Design review of a nanobody against a Hymenobacter DUF4259 protein

The target was a DUF4259 domain-containing protein from Hymenobacter, possibly represented here by a single domain. The site was a largely helical surface that mixed basic side chains with nonpolar patches.

Target sequence: MGTWGSGNFDSDDALDYLSDIANPLVEKLMEVVENPELADADEESNHCMAAVEILTMLSQYYSDTRLNPQFVADCRRTVLTQWDETIDELDPDPDYKVARRQVMEQSFDKLLAVVKHWQ

Starting nanobody sequence: QVQLVESGGGLVQAGGSLRLSCAASGFTVSKNFMWWYRQAPGKEREWVAAIEANSDRTWYADSVKGRFTISRDNAKNTVYLQMNSLKPEDTAVYYCNVMVEQPGGILEDYWGQGTQVTVSA

This is the structural model for those sequences.
């Protein structure tokens, strides 16, 4: 299995490289599920949400058995719960707090839709 | 408890339209991501459309984009699939689907029994 088209992702080499980029992002989310304090509502949760967004962008060419609907749901619950428990310590603008939570929810729901689609 | 009941399927000529309904009970449609899938004879079940939890954002498979519209009516706890410009290749059993988080954090997958759509040439 080497190359089957002229597209930038129509080769095993390109898909392997994509996996090297995606794997640390999946591992980060796995660590968060095991250690919820890694999703505190400051720098940590922002990194988690960036990882979610990047994995969603890569998903048309990348899949991973670890990135399944139950895992995404576990991540969603863990990150949102930890964020909810810690966000008010930052004394946030109420409008920002509401808007940010909606973006976080939407990002996870988009990833869930993508990985469910693989099924 | 969780139950999904599809209706609105039938026989229609190519170019025609149908609206499918998915009546839900045991959970709140607006608080859950909802999907439509379909399965043609001899083929694997394939995703068709999705509507996001807590918003009206929608997603479509490329094969139906621009022709199908998913929507919901929160007061009736019902999801719809408006199918326009139907083609013979849209012939399938259409299934409504939801994943609901249960106590203990377990995500459970629920399917309706399906409704048959047949598009004649």
């Amino acid at each position: 299995m080497g190359t089957w088209g002229s597209g930038n992702f129509d080769s095993d080499d390109a898909l392997d490289y994509l996996s090297d980029i995606a794997n640390p992002l999946v591992e980060k989310l796995m660590e968060v599920v095991e250690n919820p304090e890694l999703a505190d509502a400051d720098e940590e949760s922002n990194h988690c949400m960036a990882a979610v967004e990047i994995l969603t962008m890569l998903s048309q060419y990348y899949s991973d058995t670890r990135l399944n609907p139950q895992f995404v749901a576990d991540c969603r619950r863990t990150v949102l719960t930890q964020w909810d428990e810690t966000i008010d310590e930052l004394d946030p603008d109420p409008d920002y707090k509401v808007a940010r939570r909606q973006v976080m929810e939407q990002s996870f729901d988009k990833l869930l839709a993508v990985v469910k689609h693989w099924q | 408890q969780v139950q999904l009941v599809e209706s609105g399927g039938g026989l229609v000529q190519a170019g025609g339209s149908l609206r499918l309904s998915c009546a839900a009970s045991g959970f709140t449609v607006s608080k859950n991501f909802m999907w439509w899938y379909r399965q043609a004879p001899g083929k694997e079940r394939e995703w068709v459309a999705a509507i996001e939890a807590n918003s009206d954002r929608t997603w479509y498979a490329d094969s139906v984009k621009g022709r199908f519209t998913i929507s919901r009516d929160n007061a009736k706890n019902t999801v719809y699939l408006q199918m326009n410009s139907l083609k013979p290749e849209d012939t399938a059993v259409y299934y409504c689907n939801v994943m609901v988080e249960q106590p203990g954090g377990i995500l459970e997958d629920y399917w309706g029994q399906g409704t048959q759509v047949t598009v004649s040439a």

Numbering ran sequentially along each chain, without an antibody numbering scheme. Every structure and binding outcome described here was computed, and none was measured.

In the starting model, the nanobody's CDR1, CDR2 and framework aromatics lay against the target between Asp109 and His117. CDR3 reached target Pro69, Gln70, Ala73 and Arg77, and also met Lys116. Each variant was made from the best design so far, called the reference, and compared with it. All mutations were in the binder.

1. Mutating glutamate 52 to leucine in CDR2 and glutamate 101 to aspartate in CDR3 lowered predicted affinity. Glu52 had sat near the like charge of target Asp109, and Glu101 had formed a salt bridge with target Arg77. The variant had no reliable pose, so the effects of removing one acid and shortening the other could not be separated.

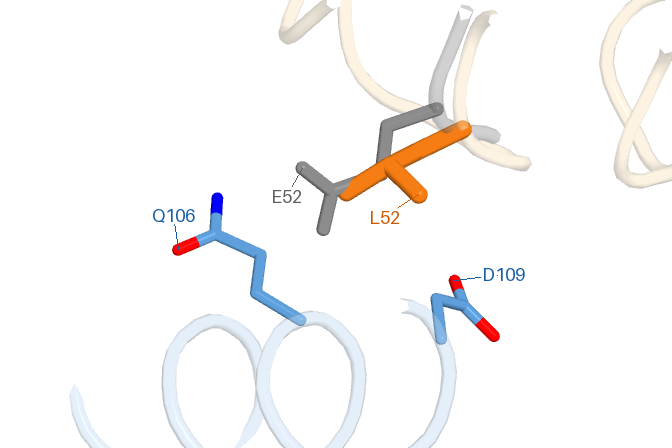
Glutamate 52 to leucine by target Gln106 and Asp109, with the old side chain gray, the new one orange and target residues blue. Throughout, dashed lines are the polar contacts of just the one model drawn; the text counts only contacts that most of the models share.

2. Changing asparagine 97 to serine in CDR3 was predicted to be harmful. Asn97 had hydrogen-bonded to target Lys116, and the variant could not be placed with confidence. The shorter serine probably could not reach the lysine.

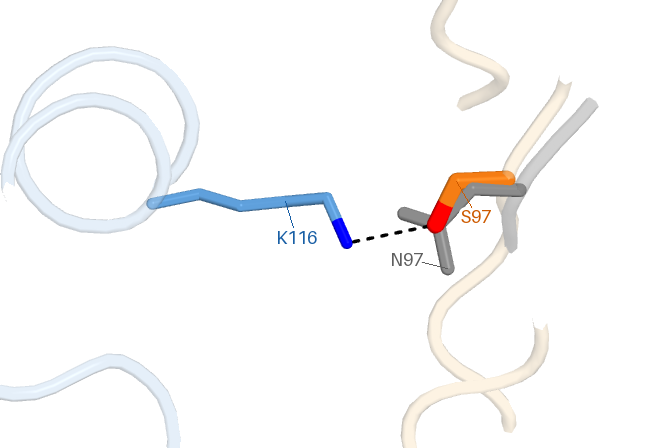
Asparagine 97 to serine, with target Lys116.

3. Aspartate 109 to glutamate, in CDR3, left the rank about the same and was not kept. Either acid formed a salt bridge with target Lys116. Elsewhere, binder Glu101 switched from target Arg77 to Arg76, and binder Leu107 left target Pro69.

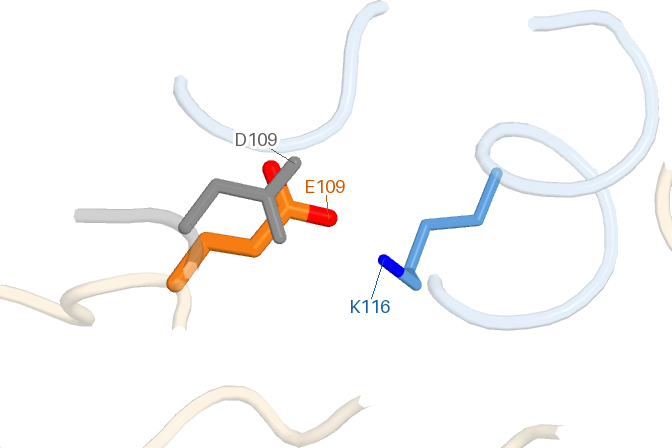
Binder aspartate 109 to glutamate, with target Lys116.

4. Phenylalanine 33 to glutamate in CDR1, with glycine 105 to serine in CDR3, was predicted to be harmless but brought no gain, so the reference stayed. Phe33 had packed against target Asp109 and Ala113, whereas glutamate only grazed Ala113. In a shifted pose, Ser105 traded glycine's backbone hydrogen bonds to target Gln70 and Arg77 for packing against Arg77 and Leu80 and a hydrogen bond to target Arg101. A loss at one position may have offset a gain at the other.

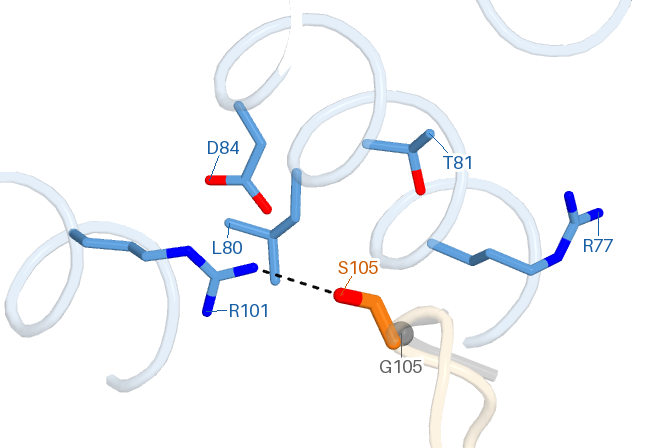
Glycine 105 to serine by target Arg77, Leu80, Thr81, Asp84 and Arg101, with the old binder laid onto the new pose.

5. With phenylalanine 33 to tryptophan alone, predicted affinity was much higher, and this variant became the reference. The larger ring kept contact with target Ala113 and rested on Lys110 instead of Asp109, plausibly because a broad aromatic face suits lysine's long carbon chain. The pose shifted, bringing binder Trp35 into a hydrogen bond with target His117, Trp59 against the same histidine, and Met99 from target Pro69 to Leu112. Binder Glu101 now paired with target Arg76 instead of Arg77, and Gly105 lost its bond to target Gln70.

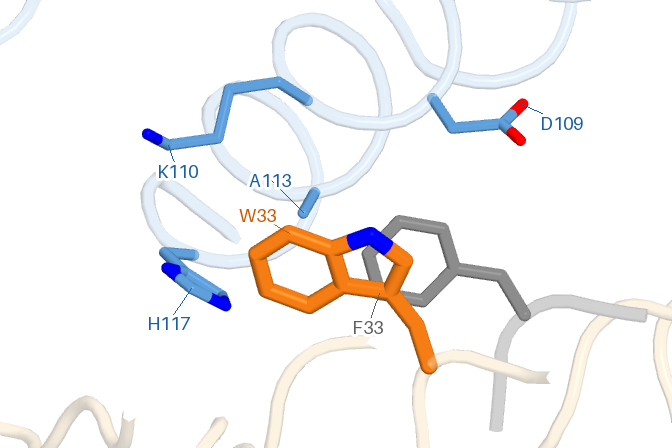
Phenylalanine 33 to tryptophan, with target Asp109, Lys110, Ala113 and His117.

6. A CDR3 variant combining glutamate 101 to arginine, glycine 104 to arginine and isoleucine 106 to threonine ranked far lower. Glu101 had paired with target Arg76, while the other two residues had only brushed target Arg77. No dependable pose emerged. Added positive charge beside these arginines was a likely cause, though no mutation was isolated.

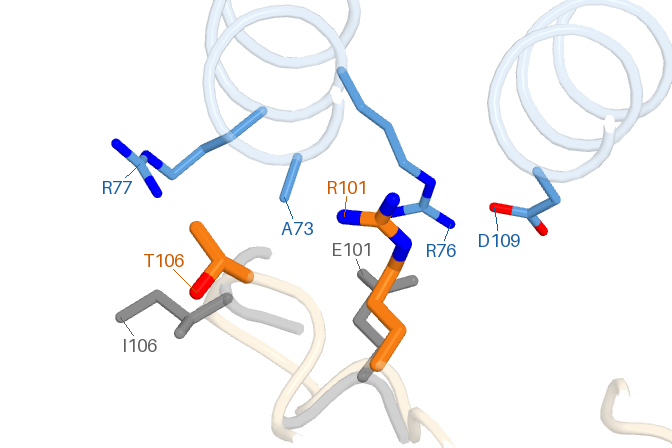
Glutamate 101 to arginine and isoleucine 106 to threonine by target Ala73, Arg76, Arg77 and Asp109, overlaid on the earlier design's pose.

7. Asparagine 97 to serine together with glutamate 101 to aspartate was predicted to be very harmful. Asp101 preserved the salt bridge with target Arg76, but Ser97 made no lasting contact in place of the hydrogen bond to target Lys116. Binder Trp59 also left target Lys110. Since serine had been harmful alone in variant 2, it was the stronger suspect.

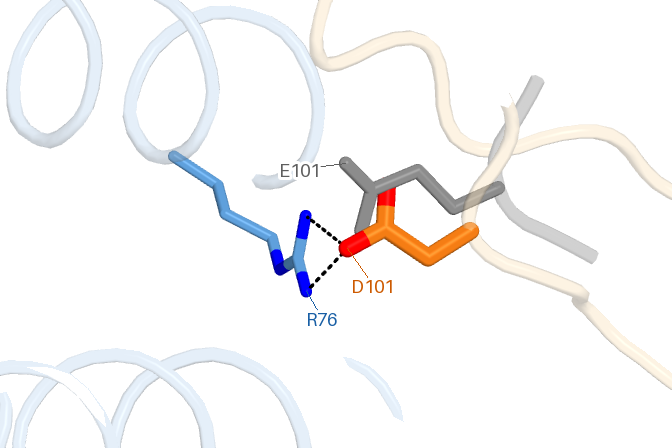
Glutamate 101 to aspartate, with target Arg76.

8. After isoleucine 106 to glutamate and leucine 107 to phenylalanine in CDR3, the design was less likely to bind, by the model. Position 106 still only skimmed target Arg77, and Phe107 packed against target Ala73 and Arg76 as leucine had. These contacts did not explain the decline.

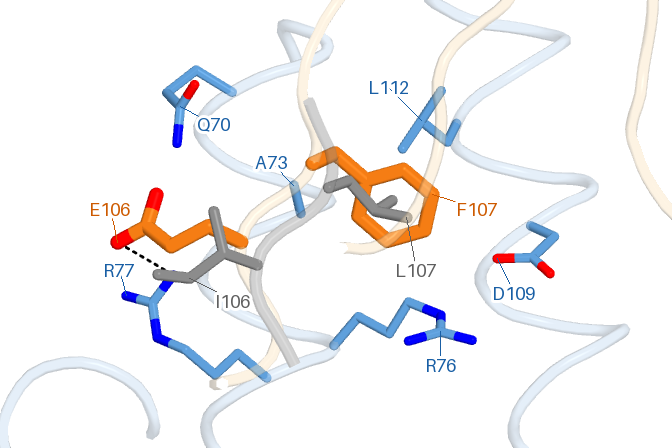
Leucine 107 to phenylalanine and isoleucine 106 to glutamate, with target Gln70, Ala73, Arg76, Arg77, Asp109 and Leu112.

9. Tryptophan 35 to threonine in CDR1, glutamate 101 to threonine and glycine 105 to glutamine together lowered predicted affinity sharply. Trp35 had covered target Ala113 and Lys116 and hydrogen-bonded to His117, Glu101 had paired with target Arg76, and Gly105 had made little contact. The pose became uncertain, perhaps because a large ring and a salt bridge were removed at once.

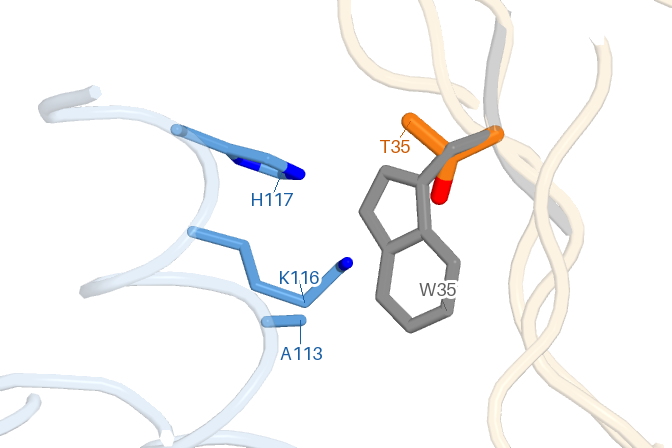
Tryptophan 35 to threonine by target Ala113, Lys116 and His117, overlaid on the earlier design's pose.

10. The pairing of glycine 105 to glutamate with leucine 107 to tryptophan ranked far lower. Gly105 had lain lightly against target Arg76 and Arg77, and Leu107 had packed against target Ala73 and Arg76. With no trustworthy pose, crowding by the tryptophan was only a possible explanation.

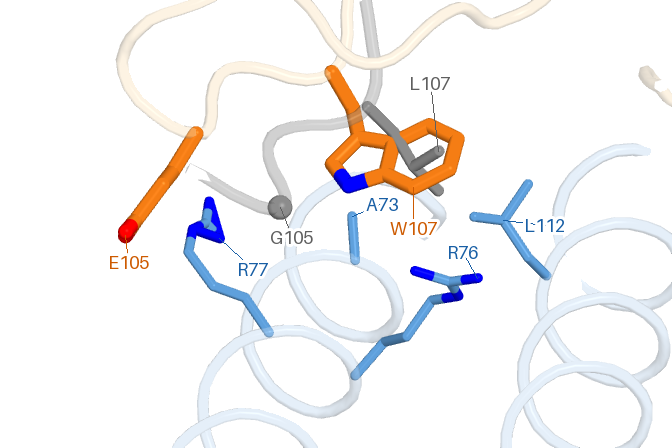
Leucine 107 to tryptophan and glycine 105 to glutamate, with target Ala73, Arg76, Arg77 and Leu112.

11. Glycine 105 to aspartate with aspartate 109 to glutamate was predicted to be helpful, and both mutations entered the reference. Where glycine had offered little, Asp105 packed against target Arg77 and Leu80 and formed a salt bridge with target Arg101, despite the nearby like charge of target Asp84. Glu109 restored a salt bridge with target Lys116, which aspartate had scarcely reached in the previous reference. Binder Trp35 gained contact with target Leu112, and the backbone of framework Trp47 hydrogen-bonded to that of target Gln119. Either mutation could have contributed.

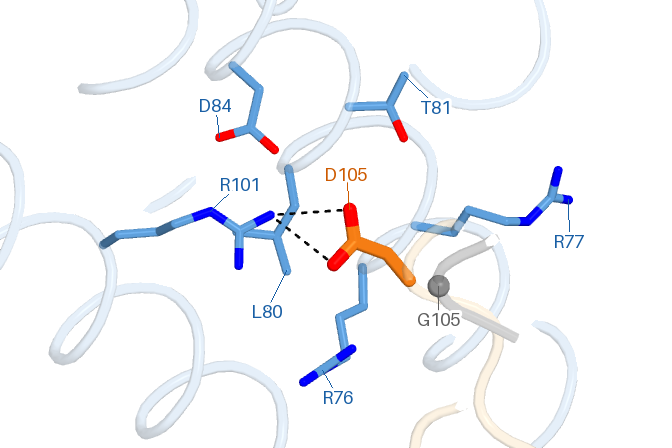
Glycine 105 to aspartate, with target Arg76, Arg77, Leu80, Thr81, Asp84 and Arg101.

12. Predicted affinity was much lower with tryptophan 35 to glutamate and, in CDR2, alanine 50 to serine. Trp35 had spanned target Leu112, Ala113 and Lys116 and bonded to His117, whereas Ala50 had hardly touched that histidine. The model found no convincing pose. As in variant 9, loss of the ring was a likely cause but was not tested alone.

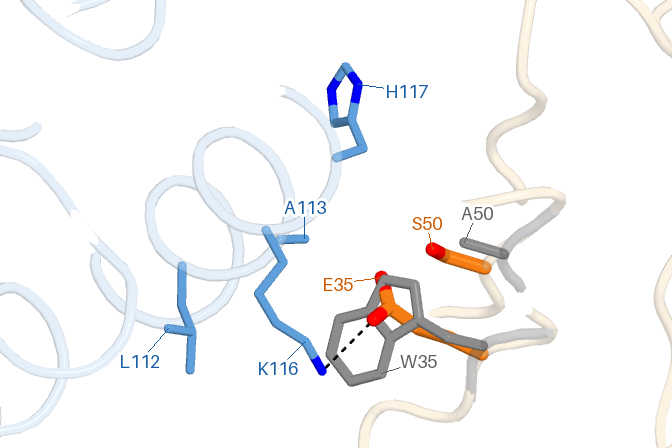
Tryptophan 35 to glutamate and alanine 50 to serine, with target Leu112, Ala113, Lys116 and His117.

13. Methionine 99 to leucine, glycine 104 to aspartate and glutamate 109 to aspartate, all in CDR3, made the design far less likely to bind, by the model. Leu99 kept methionine's contact with target Lys116 but lost Leu112. Asp104 lost glycine's light contact with target Arg77 and Thr81, while binder Asp109 still paired with Lys116. The pose moved, with CDR3 regaining target Pro69 and Gln70 as binder Trp33 left target Lys110 and Trp35 left Leu112. That lost packing may have outweighed the gains.

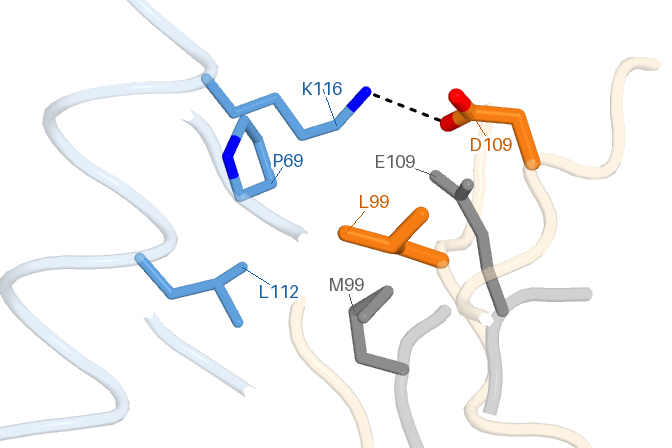
Methionine 99 to leucine and glutamate 109 to aspartate, with target Pro69, Leu112 and Lys116.

14. A variant carrying asparagine 32 to tyrosine in CDR1, methionine 99 to valine and aspartate 105 to leucine ranked higher and became the reference. Neither residue at 32 made steady contact, and Val99 packed against target Leu112 and Lys116 as methionine had. Leu105 kept the packing against target Arg77 and Leu80, shedding both the salt bridge with target Arg101 and the repulsion from Asp84. A nonpolar side chain may have suited this mixed-charge patch better. The gain came despite lost contacts from binder Trp35, Tyr37 and Trp47 to target Leu112, Lys116 and Gln119, respectively.

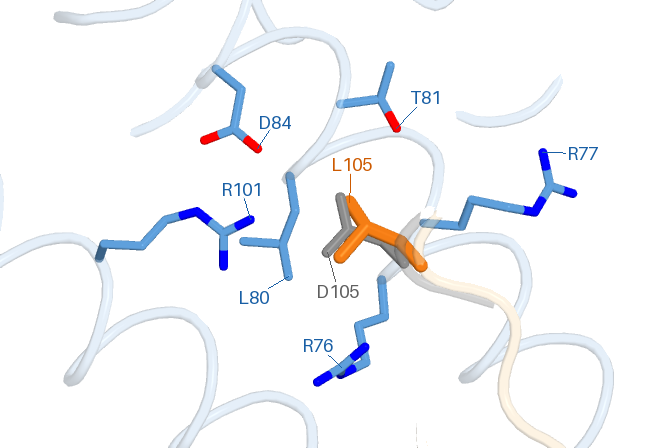
Aspartate 105 to leucine, with target Arg76, Arg77, Leu80, Thr81, Asp84 and Arg101.

15. Reverting valine 99 to methionine left predicted affinity essentially unchanged, and valine was retained. Both packed against target Leu112 and Lys116. The preceding gain therefore probably came from Leu105, Tyr32 or both.

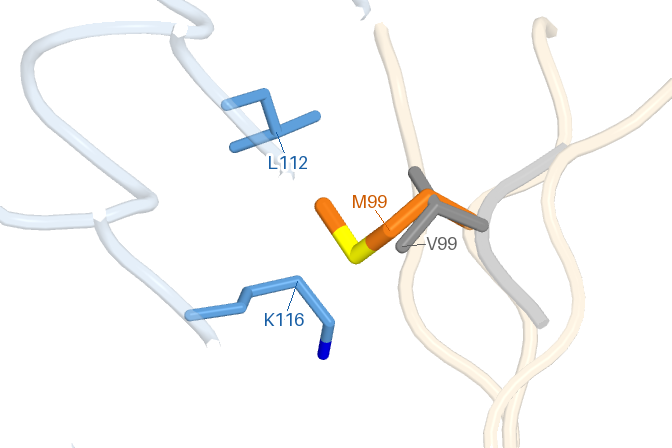
Valine 99 to methionine, with target Leu112 and Lys116.

16. Leucine 105 to alanine plus leucine 107 to tryptophan was predicted to be strongly harmful. The leucines had covered target Arg77 and Leu80, and Ala73 and Arg76, respectively. As with Trp107 in variant 10, no reliable pose remained, suggesting a poor fit for that ring, though reduced packing at 105 could also have mattered.

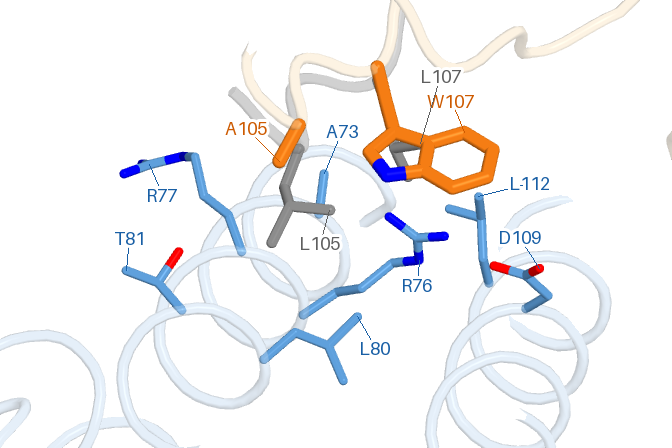
Leucine 105 to alanine and leucine 107 to tryptophan by target Ala73, Arg76, Arg77, Leu80, Thr81, Asp109 and Leu112, overlaid on the earlier design's pose.

17. Combining tryptophan 33 to phenylalanine, leucine 105 to glycine and leucine 107 to proline gave a far lower rank. All three original side chains had packed against the target, Trp33 on Lys110 and Ala113 and the leucines between Ala73 and Leu80. The variant could not be placed confidently, perhaps because both patches were weakened and proline constrained the loop.

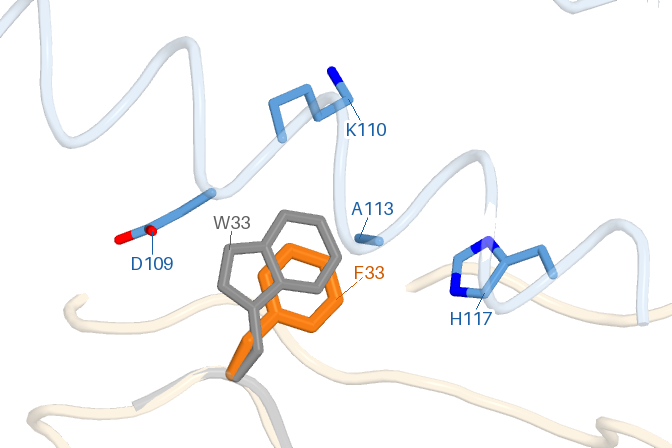
Tryptophan 33 to phenylalanine by target Asp109, Lys110, Ala113 and His117, overlaid on the earlier design's pose.

18. Tryptophan 33 to glycine alone greatly lowered predicted affinity. The packing against target Lys110 and Ala113 disappeared, and binder Trp59 and Arg57 also drew away from Lys110. The ring apparently held neighboring CDR2 against the target as well as making its own contacts.

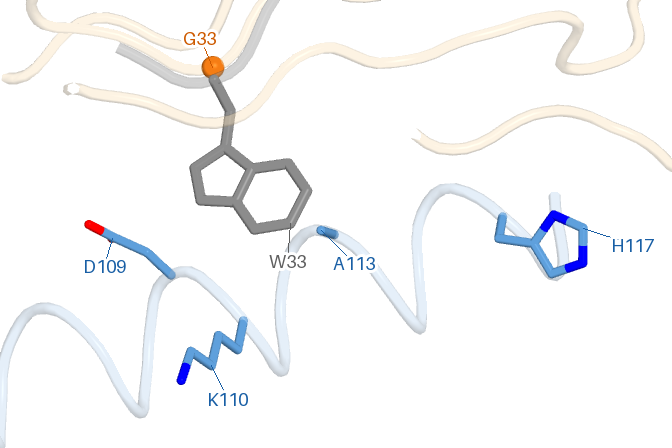
Tryptophan 33 to glycine, with target Asp109, Lys110, Ala113 and His117.

19. With leucine 105 to glycine and glutamate 109 to aspartate, the variant ranked lower. Glycine only brushed target Arg76 and Arg77, where leucine had packed against Arg77 and Leu80. Binder Asp109 kept the salt bridge with target Lys116, so the lost packing was the likelier cause.

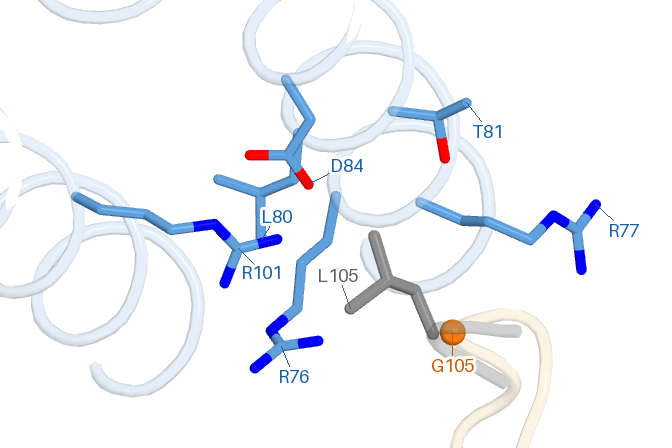
Leucine 105 to glycine, with target Arg76, Arg77, Leu80, Thr81, Asp84 and Arg101.

The best design was variant 14, which ranked far higher than the start and had a confidently predicted interface. It carried the new residues Tyr32, Trp33, Val99, Leu105 and Glu109.

Final sequence: QVQLVESGGGLVQAGGSLRLSCAASGFTVSKYWMWWYRQAPGKEREWVAAIEANSDRTWYADSVKGRFTISRDNAKNTVYLQMNSLKPEDTAVYYCNVVVEQPGLILEEYWGQGTQVTVSA

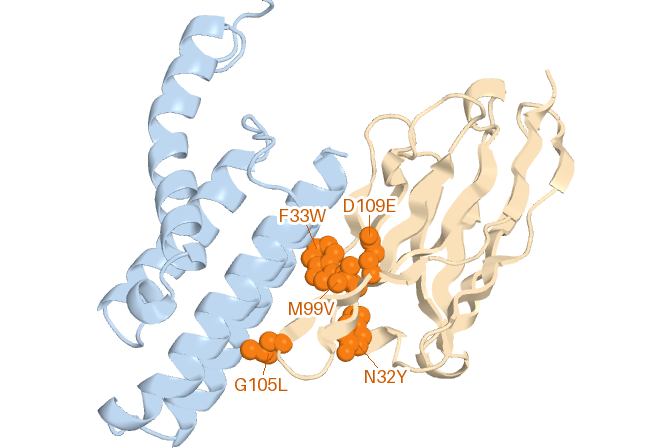
The final complex, with the target pale blue, the binder pale orange and side chains that differ from the start as orange spheres.

The predictions favored a binder that covered two patches on this target. On the patch from target Lys110 to His117, the clearest preference was tryptophan at binder position 33, supported by Trp35, Trp47 and Trp59. Target Lys116 was surrounded by hydrogen bonds from binder Asn97 and, to its backbone, Tyr37, by valine or methionine at 99, and by an acid at 109. On the patch from target Ala73 to Leu80, the predictions favored leucines at binder positions 105 and 107 and an acid at 101 facing target Arg76.

The best-supported things to avoid were a smaller residue in place of Trp33 and serine in place of Asn97. Replacing Trp35, putting an aromatic ring or proline at 107, shrinking Leu105 and adding arginines to CDR3 also accompanied lower ranks, but only in combination with other mutations.